# Comparing minibinder variants against a DUF29 protein

The target is a DUF29 domain-containing protein from Methylobacteriaceae.

Target sequence: MGQDGTGRTVRTLLANLVKAALMSEDRASLLWREEAAQALASLRADPEGLTGLKIDGLWSLAVQEAEAPDLRAEEGRVSFTLPANCPFALDELGAPGFDIDEAVERVRKSAATG

Starting binder sequence: SPRREQLVREIAAALKKELGPNPLFDEAAEEVAVIPDKSFDDWKVVEEFFKFLDANGISDEIFNATVNVSQDVVERLKQ

Backbone model:
Amino acid sequence: MGQDGTGRTVRTLLANLVKAALMSEDRASLLWREEAAQALASLRADPEGLTGLKIDGLWSLAVQEAEAPDLRAEEGRVSFTLPANCPFALDELGAPGFDIDEAVERVRKSAATG
Amino acid sequence: SPRREQLVREIAAALKKELGPNPLFDEAAEEVAVIPDKSFDDWKVVEEFFKFLDANGISDEIFNATVNVSQDVVERLKQ
Repeated sequence: MGQDGTGRTVRTLLANLVKAALMSEDRASLLWREEAAQALASLRADPEGLTGLKIDGLWSLAVQEAEAPDLRAEEGRVSFTLPANCPFALDELGAPGFDIDEAVERVRKSAATG
Repeated sequence: SPRREQLVREIAAALKKELGPNPLFDEAAEEVAVIPDKSFDDWKVVEEFFKFLDANGISDEIFNATVNVSQDVVERLKQ
């Protein structure tokens, strides 16, 4: 059976993109951008592992990780405006042109639409 | 909470149906069900279920199945 950690890696990538996006100053998010880049490099090493992953479920888990620990009862929704559906297509994550800084900005724009 | 207990028991049941019996599935459901009563959203509950499984070293097959099952259960219970 495959030892494919790609689902965990996608969750890690998305969580760090969200953590970075929630900071208003890019320098303050440097660690999270670095973690996202490491996760992205792992995905590029095994892009076949993306097949069959449920990106919206992974996105929802990533958002929960990024906003822990201070969720409240009314936060049965991702607070603020983060969408229920992932703003990235699964195949984008495996593509050679996926850029961390552009991805963070896309998350920020999706958070502003609420 | 009754909602939390329903969610995790249905996830555990669906995992057992898909992958066969595994005591970790029931153990995860029991552990999450007894977390102090706060108004968790559904995906926070799923995250706690995942944390229990991860602490016990689950395979990537179990991780991926749990994501799939959880999405299906969460969507069904919202209806």

All structures and binding effects here are computed predictions, untested by experiment.

## Candidate 1

Problem: How does Trp43Thr + Ile58Asp affect predicted binding? In the starting binder, Trp43 rests against target Gly57, Ser60 and Gln64, while the backbone of loop residue Ile58 hydrogen-bonds to target Arg8.

Solution: Negatively, so the start remains the working design. No reliable binding pose emerges. Threonine probably cannot cover the surface that tryptophan does, but either substitution could be responsible.

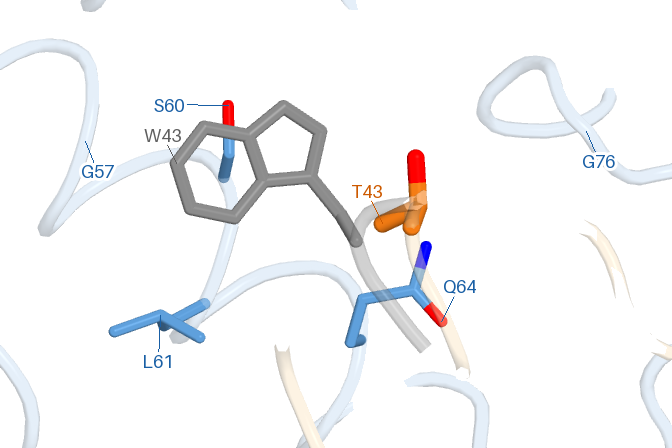
Trp43Thr near target Gly57, Ser60, Leu61 and Gln64, with the old side chain gray, the new one orange and target residues blue. Throughout, dashed lines are the polar contacts of just the one model drawn; the discussion ignores those that don't recur across predictions.

## Candidate 2

Problem: Does Asp41Ser + Glu47Asp make the binder stick better? Loop residue Asp41 grazes target Gln64, and Glu47, in helix 3, packs against that same residue.

Solution: No, predicted binding worsens. The binder's placement is uncertain, so contacts cannot explain the loss or assign it to one substitution.

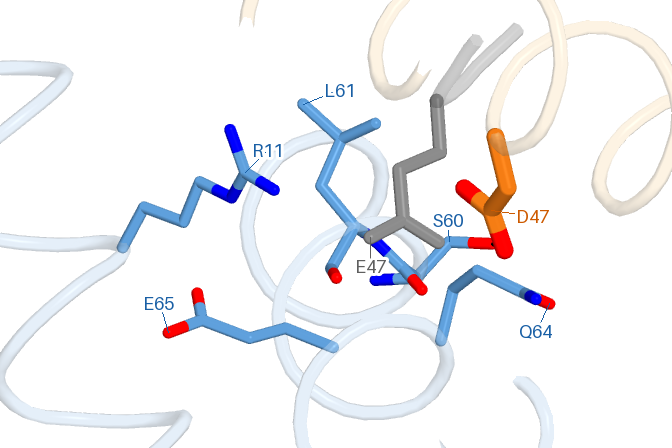
Glu47Asp near target Arg11, Leu61 and Gln64.

## Candidate 3

Problem: What is the binding outcome of Phe63Tyr? Phe63, in binder helix 4, lies against target Gly7, Arg8 and Leu58.

Solution: A large predicted improvement, and this becomes the working design. Tyr63 still packs against target Gly7 and Arg8 and adds a hydrogen bond to Arg11. Binder Asn64 now touches target Leu53, and binder Asn68 hydrogen-bonds to the target backbone at Gly52 and Lys54, although binder Val67 leaves target Gly57. The hydroxyl likely gives the arginine a polar partner while the ring preserves packing.

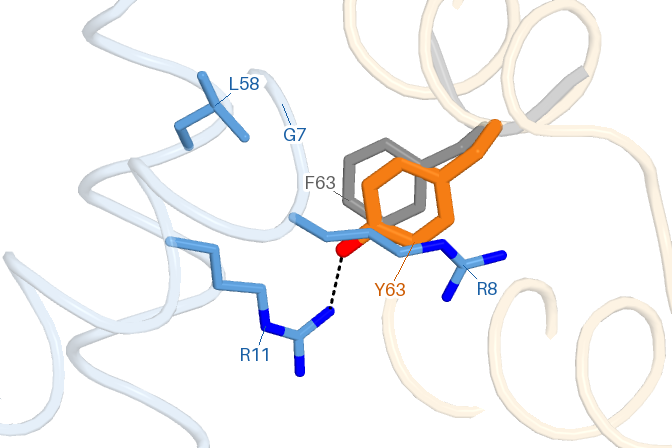
Phe63Tyr with target Gly7, Arg8, Arg11 and Leu58.

## Candidate 4

Problem: How is binding affected by Asn64His? Asn64, in helix 4, touches target Asp4 and Leu53 and hydrogen-bonds to the Asp4 backbone.

Solution: Very negatively, by prediction, and Asn64 stays. No dependable complex is modeled. The bulkier histidine ring may fit poorly so close to the target backbone.

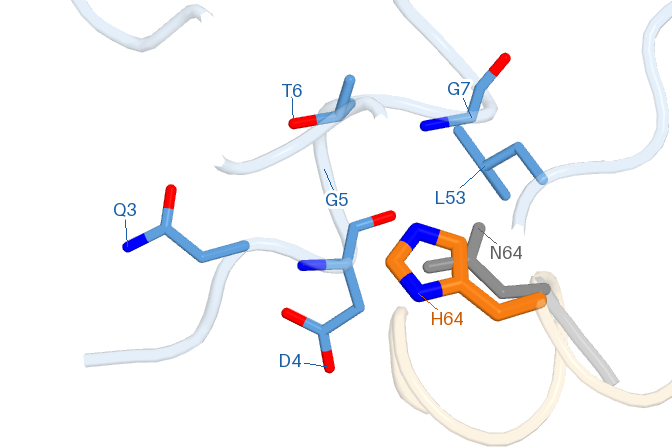
Asn64His near target Asp4, Gly7 and Leu53.

## Candidate 5

Problem: Does Trp43Gln + Asp54Pro strengthen binding? In helix 3, Trp43 covers target Gly57, Ser60, Leu61 and Gln64, and Asp54 forms a salt bridge with target Arg8.

Solution: No, predicted binding is far worse, with no trustworthy pose. Glutamine lacks the broad aromatic face, while proline removes a charge and tends to disrupt helices. Either could account for the loss.

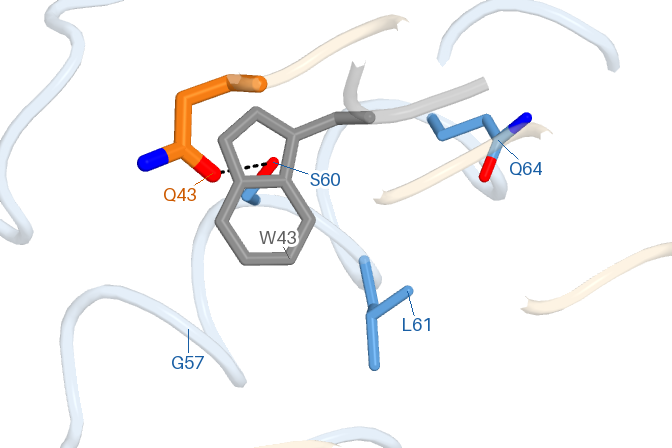
Trp43Gln with target Gly57, Ser60, Leu61 and Gln64.

## Candidate 6

Problem: What does Asp60Lys do to binding? Asp60, in helix 4, touches target Gly5 and the like-charged Asp4, hydrogen-bonds to the Gly5 backbone and forms a salt bridge with target Arg8.

Solution: It brings a large predicted reduction, and the binder cannot be placed reliably. Although lysine could complement target Asp4, trading attraction to Arg8 for repulsion probably costs more.

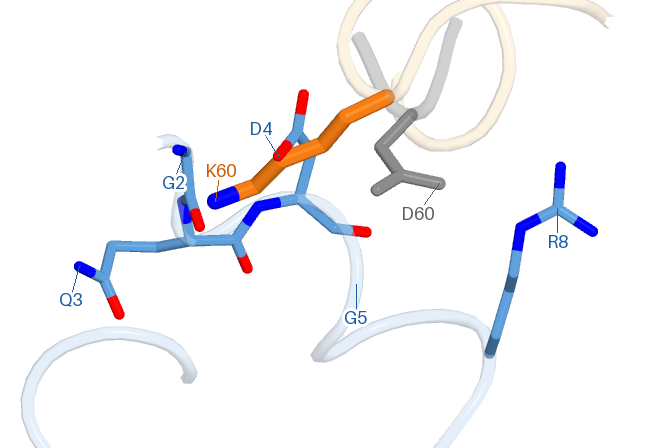
Asp60Lys near target Asp4, Gly5 and Arg8.

## Candidate 7

Problem: How does Glu47Lys + Tyr63Glu affect binding? Both original residues engage target Arg11, Glu47 through a salt bridge and Tyr63 through a hydrogen bond. Tyr63 also lies against target Gly7 and Arg8.

Solution: Very negatively, in the prediction. The binder shifts, pairing Lys47 with target Glu67, and Glu63 with target Arg8 and Arg11. Binder Trp43 and Phe50 both leave target Leu61, which binder Thr66 now touches. The new salt bridges apparently cannot replace the original aromatic packing, though the substitutions' separate effects are unknown.

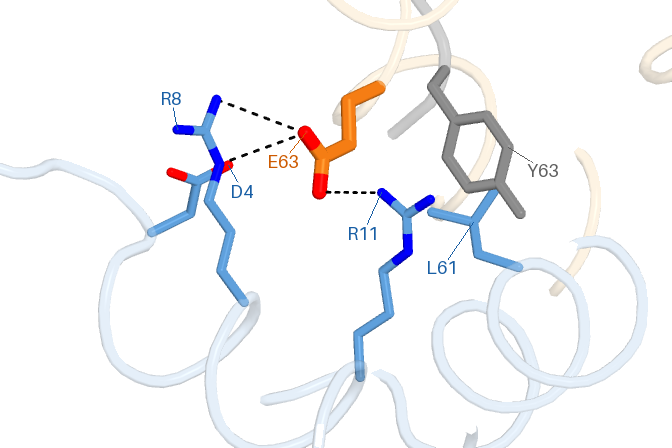
Tyr63Glu with target Asp4, Arg8, Arg11 and Leu61.

## Candidate 8

Problem: Does Asn68Met help the binder hold the target? Asn68, in helix 4, touches target Lys54 and hydrogen-bonds to the target backbone at Gly52 and Lys54.

Solution: No, computed binding is far worse. Methionine still touches Lys54 but loses those hydrogen bonds, and binder Gln71 loses its bond to the backbone of target Asp56. This target loop appears to need a polar partner such as an amide.

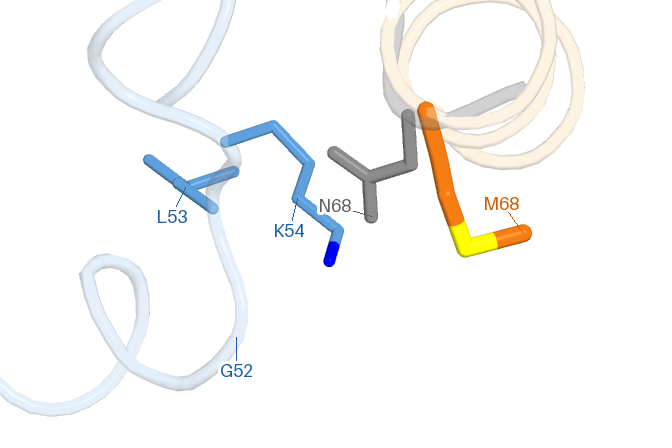
Asn68Met beside target Gly52, Leu53 and Lys54.

## Candidate 9

Problem: What is the binding outcome of Asp60Leu? Binder Asp60 sits near target Asp4, bonds to the backbone of target Gly5 and pairs with target Arg8.

Solution: A large predicted reduction, without a credible pose. Since neutral leucine fares badly just as lysine does, losing aspartate's salt bridge and hydrogen bond likely matters even without charge reversal.

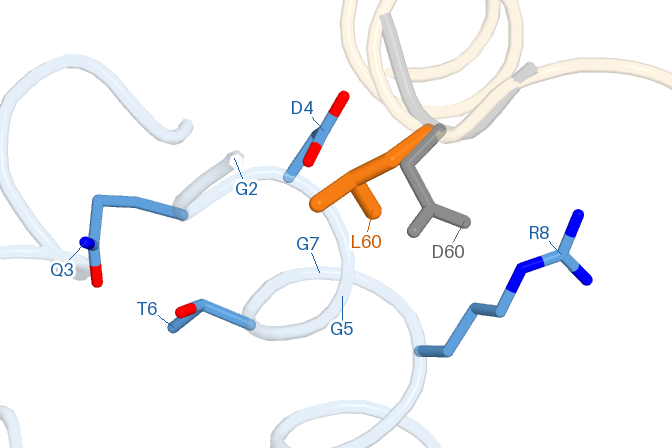
Asp60Leu near target Asp4, Gly5 and Arg8.

## Candidate 10

Problem: How is binding affected by Glu47Asp + Asp54Glu? These helix 3 residues form salt bridges with target Arg11 and Arg8, respectively.

Solution: Positively, by prediction, and both substitutions join the working design. The salt bridges persist, and Asp47 also touches target Leu61. Changing side-chain reach while keeping the charge may improve the fit. Neither substitution earns the credit alone, and Glu47Asp also appears in the unfavorable Candidate 2, with a different partner and without Tyr63.

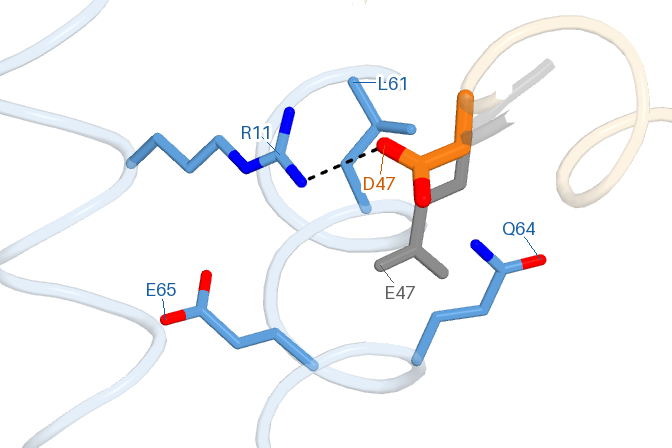
Glu47Asp with target Arg11, Leu61, Gln64 and Glu65.

## Candidate 11

Problem: Does Asp42Tyr make the binder stick better? Asp42, in helix 3, has no consistent contact with the target.

Solution: Yes, predicted binding improves, and Tyr42 enters the working design. Tyrosine has no consistent target contact either, so the interface does not explain the gain. An effect within the binder is possible.

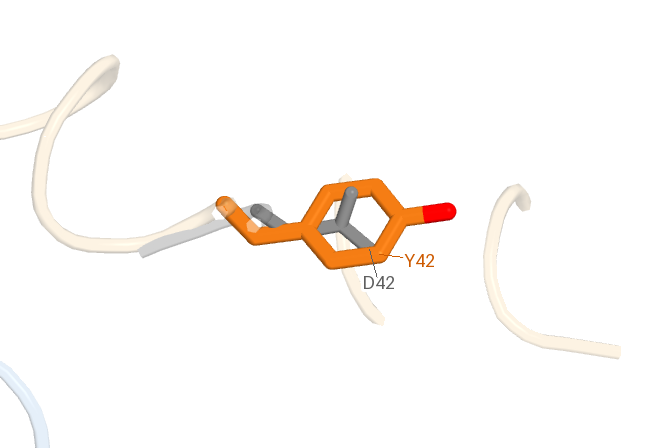
Asp42Tyr, with no target residue close enough to draw.

## Candidate 12

Problem: What does Asp41Thr + Asp72Trp do to binding? Asp41 brushes target Gln64, while Asp72, in helix 4, lies against target Lys54 and forms a salt bridge with it.

Solution: It causes a large predicted reduction. Neither new residue keeps a lasting target contact. Binder Lys44 and Asp47 now pack against target Gln64, but binder Trp43 loses its backbone hydrogen bond there. The missing salt bridge is a plausible cause, though Asp41Thr may contribute.

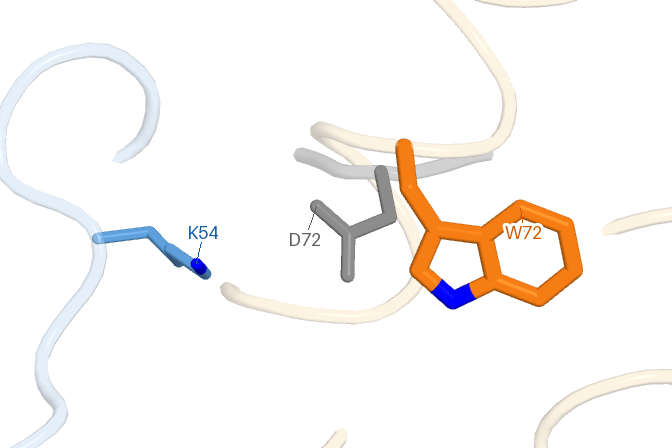
Asp72Trp near target Lys54.

## Candidate 13

Problem: How does Asn64Asp affect binding? In the working design, Asn64 hydrogen-bonds to the backbone of target Gly7 and touches target Leu53.

Solution: Hardly at all, by prediction, so Asn64 stays. Aspartate makes the same contacts. Taken with the histidine result, this suggests that size and shape matter more here than charge.

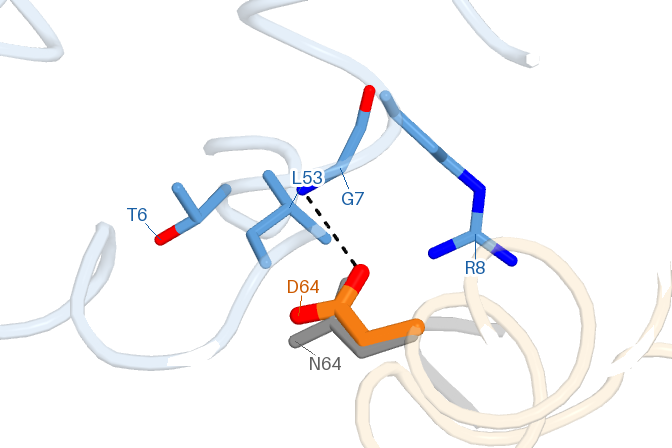
Asn64Asp with target Thr6, Gly7, Arg8 and Leu53.

## Candidate 14

Problem: Does Lys51Asp strengthen binding? Lys51, in helix 3, makes no persistent target contact.

Solution: No, predicted binding worsens. Asp51 also lacks a target partner, yet the backbone of binder Trp43 loses its bond to target Gln64, and binder Val67 leaves target Leu53. The effect seems indirect, perhaps reflecting aspartate's lower tendency to form helices.

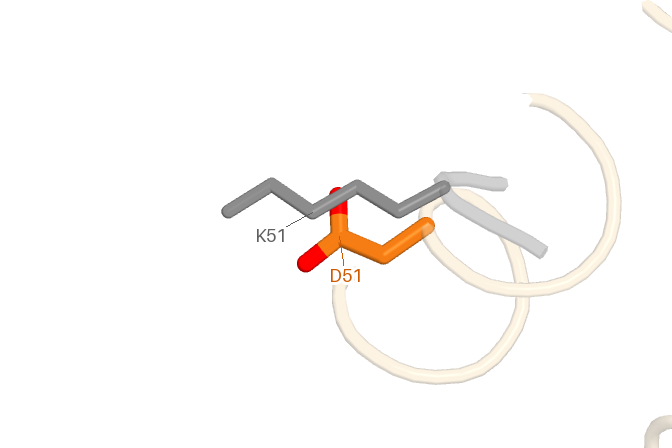
Lys51Asp, with no target residue near enough to show.

## Candidate 15

Problem: What is the binding outcome of Ile58Val? This binder loop residue hydrogen-bonds through its backbone to target Arg8.

Solution: No meaningful predicted shift, and Ile58 stays. Valine keeps the bond, while binder Asp60 gains contact with target Asp4 and binder Asn64 loses target Leu53. A backbone interaction probably tolerates such a similar side chain.

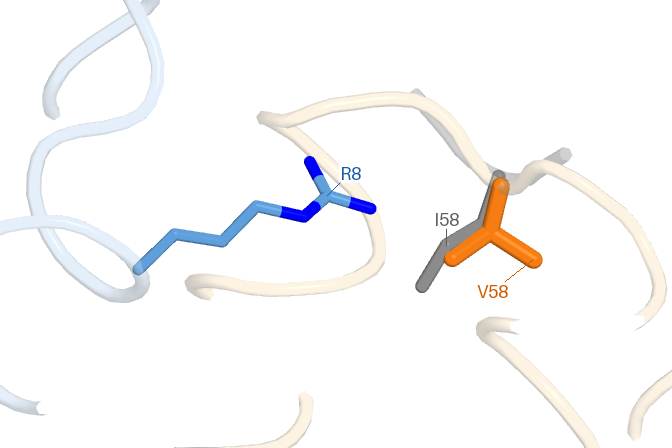
Ile58Val beside target Arg8.

## Candidate 16

Problem: How is binding affected by Tyr63Ile? At this stage, binder Tyr63 rests against target Gly7 and Arg8.

Solution: Very negatively, in the prediction, and no reliable pose is found. Branched isoleucine is hydrophobic but probably cannot reproduce the flat ring's fit against the target helix, and it lacks the hydroxyl.

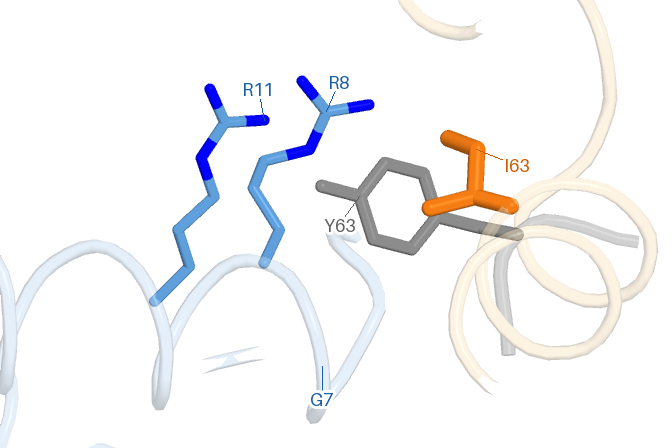
Tyr63Ile with target Gly7, Arg8 and Arg11.

## Candidate 17

Problem: Does Tyr63Glu + Asn68Leu improve the binder's grip? Tyr63 covers target Gly7 and Arg8. Asn68 touches target Lys54 and hydrogen-bonds to the target backbone at Gly52 and Lys54.

Solution: No, predicted binding is far worse, and the binder's placement is uncertain. The pair removes an aromatic ring and a hydrogen-bonding amide. Candidates 8 and 16 suggest that either loss could be costly.

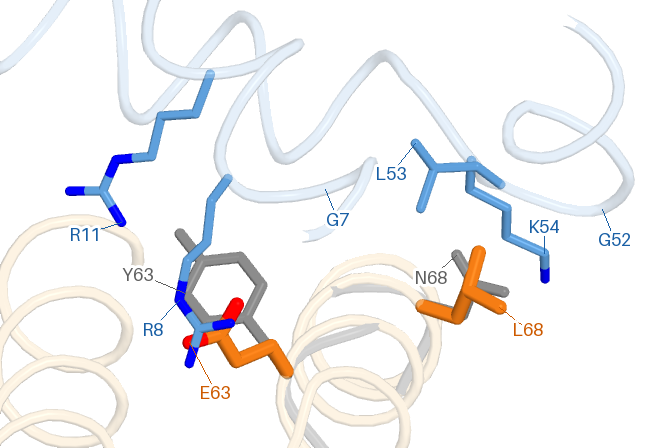
Tyr63Glu + Asn68Leu near target Gly7, Arg8, Arg11, Gly52, Leu53 and Lys54.

## Candidate 18

Problem: What does Asp47Phe do to binding? Binder Asp47 forms a salt bridge with target Arg11 and touches target Leu61.

Solution: It reduces predicted binding. Phe47 lies against target Leu61, Gln64 and Glu65, but the salt bridge disappears, as do the backbone hydrogen bonds from binder Trp43 and Lys44 to target Gln64. The added packing apparently does not repay these polar losses.

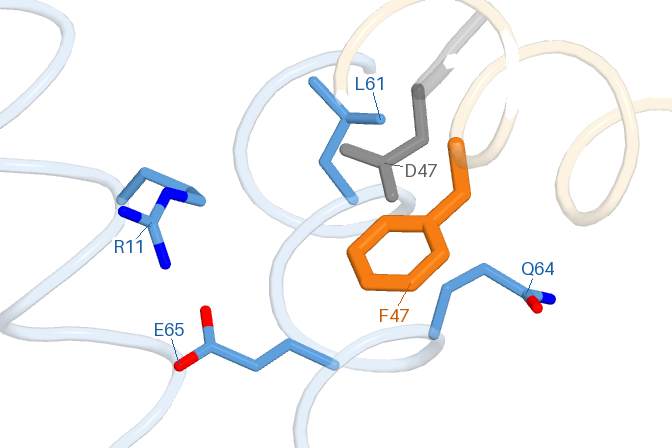
Asp47Phe with target Arg11, Leu61, Gln64 and Glu65.

## Candidate 19

Problem: How does Lys44Gln + Gln71Asp affect binding? The Lys44 backbone hydrogen-bonds to target Gln64. Gln71, in helix 4, touches target Lys54, Asp56 and Gly57 and hydrogen-bonds to the backbone of Asp56 and Gly57.

Solution: Negatively, by prediction, so neither is kept. Gln44 only grazes target Gln64, and Asp71 touches target Lys54 and Gly57 without the hydrogen bonds. Aspartate is shorter than glutamine and lacks its donor group, which may explain the loss, although neither substitution is tested alone.

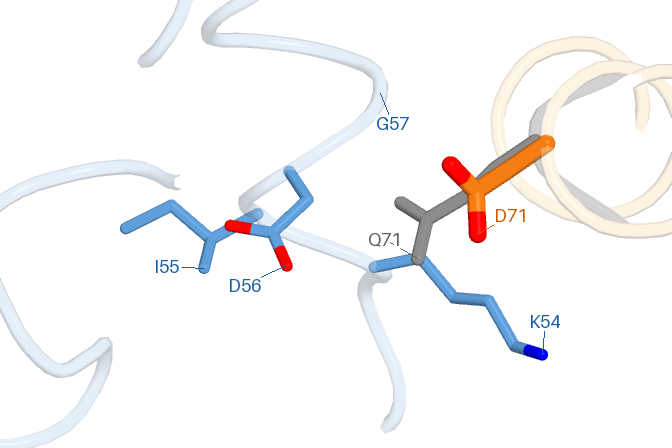
Gln71Asp with target Lys54, Ile55, Asp56 and Gly57.

## The final design

Candidate 11 is the best overall. It carries Asp42Tyr + Glu47Asp + Asp54Glu + Phe63Tyr, has a confidently modeled interface and is predicted to bind far better than the start.

Final binder sequence: SPRREQLVREIAAALKKELGPNPLFDEAAEEVAVIPDKSFDYWKVVDEFFKFLEANGISDEIYNATVNVSQDVVERLKQ

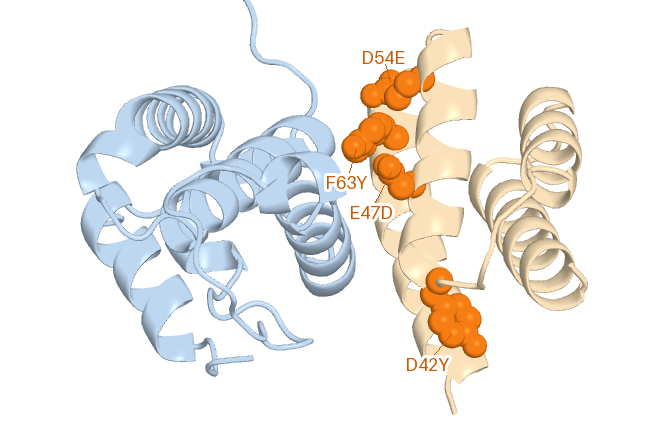
The final complex, with the target pale blue, the binder pale orange and side chains that differ from the start as orange spheres.

## What this target wants from a binder

The predictions favor an aromatic ring and acidic partners at the target helix bearing Gly7, Arg8 and Arg11. Tyrosine is the best residue tried at binder position 63. Binder Asp47 pairs with target Arg11, and binder Glu54 and Asp60 pair with target Arg8.

Along target Gly52 to Gly57, they favor amides that reach the backbone: binder Asn68 and, less certainly, Gln71. Binder Asp72 adds a salt bridge to target Lys54. Binder position 64 suits a compact asparagine or aspartate.

The favored nonpolar packing places binder Trp43 and Phe50 against target Leu61, and binder Val67 against target Leu53 and Leu58, though no single substitution tests these positions. Away from direct contact, binder Tyr42 and Lys51 are each preferred to aspartate, for uncertain reasons.

The predictions argue against removing the ring at binder position 63, putting histidine at 64, giving up the acid at 47 or 60, or exchanging the amide at 68 for a hydrophobic side chain.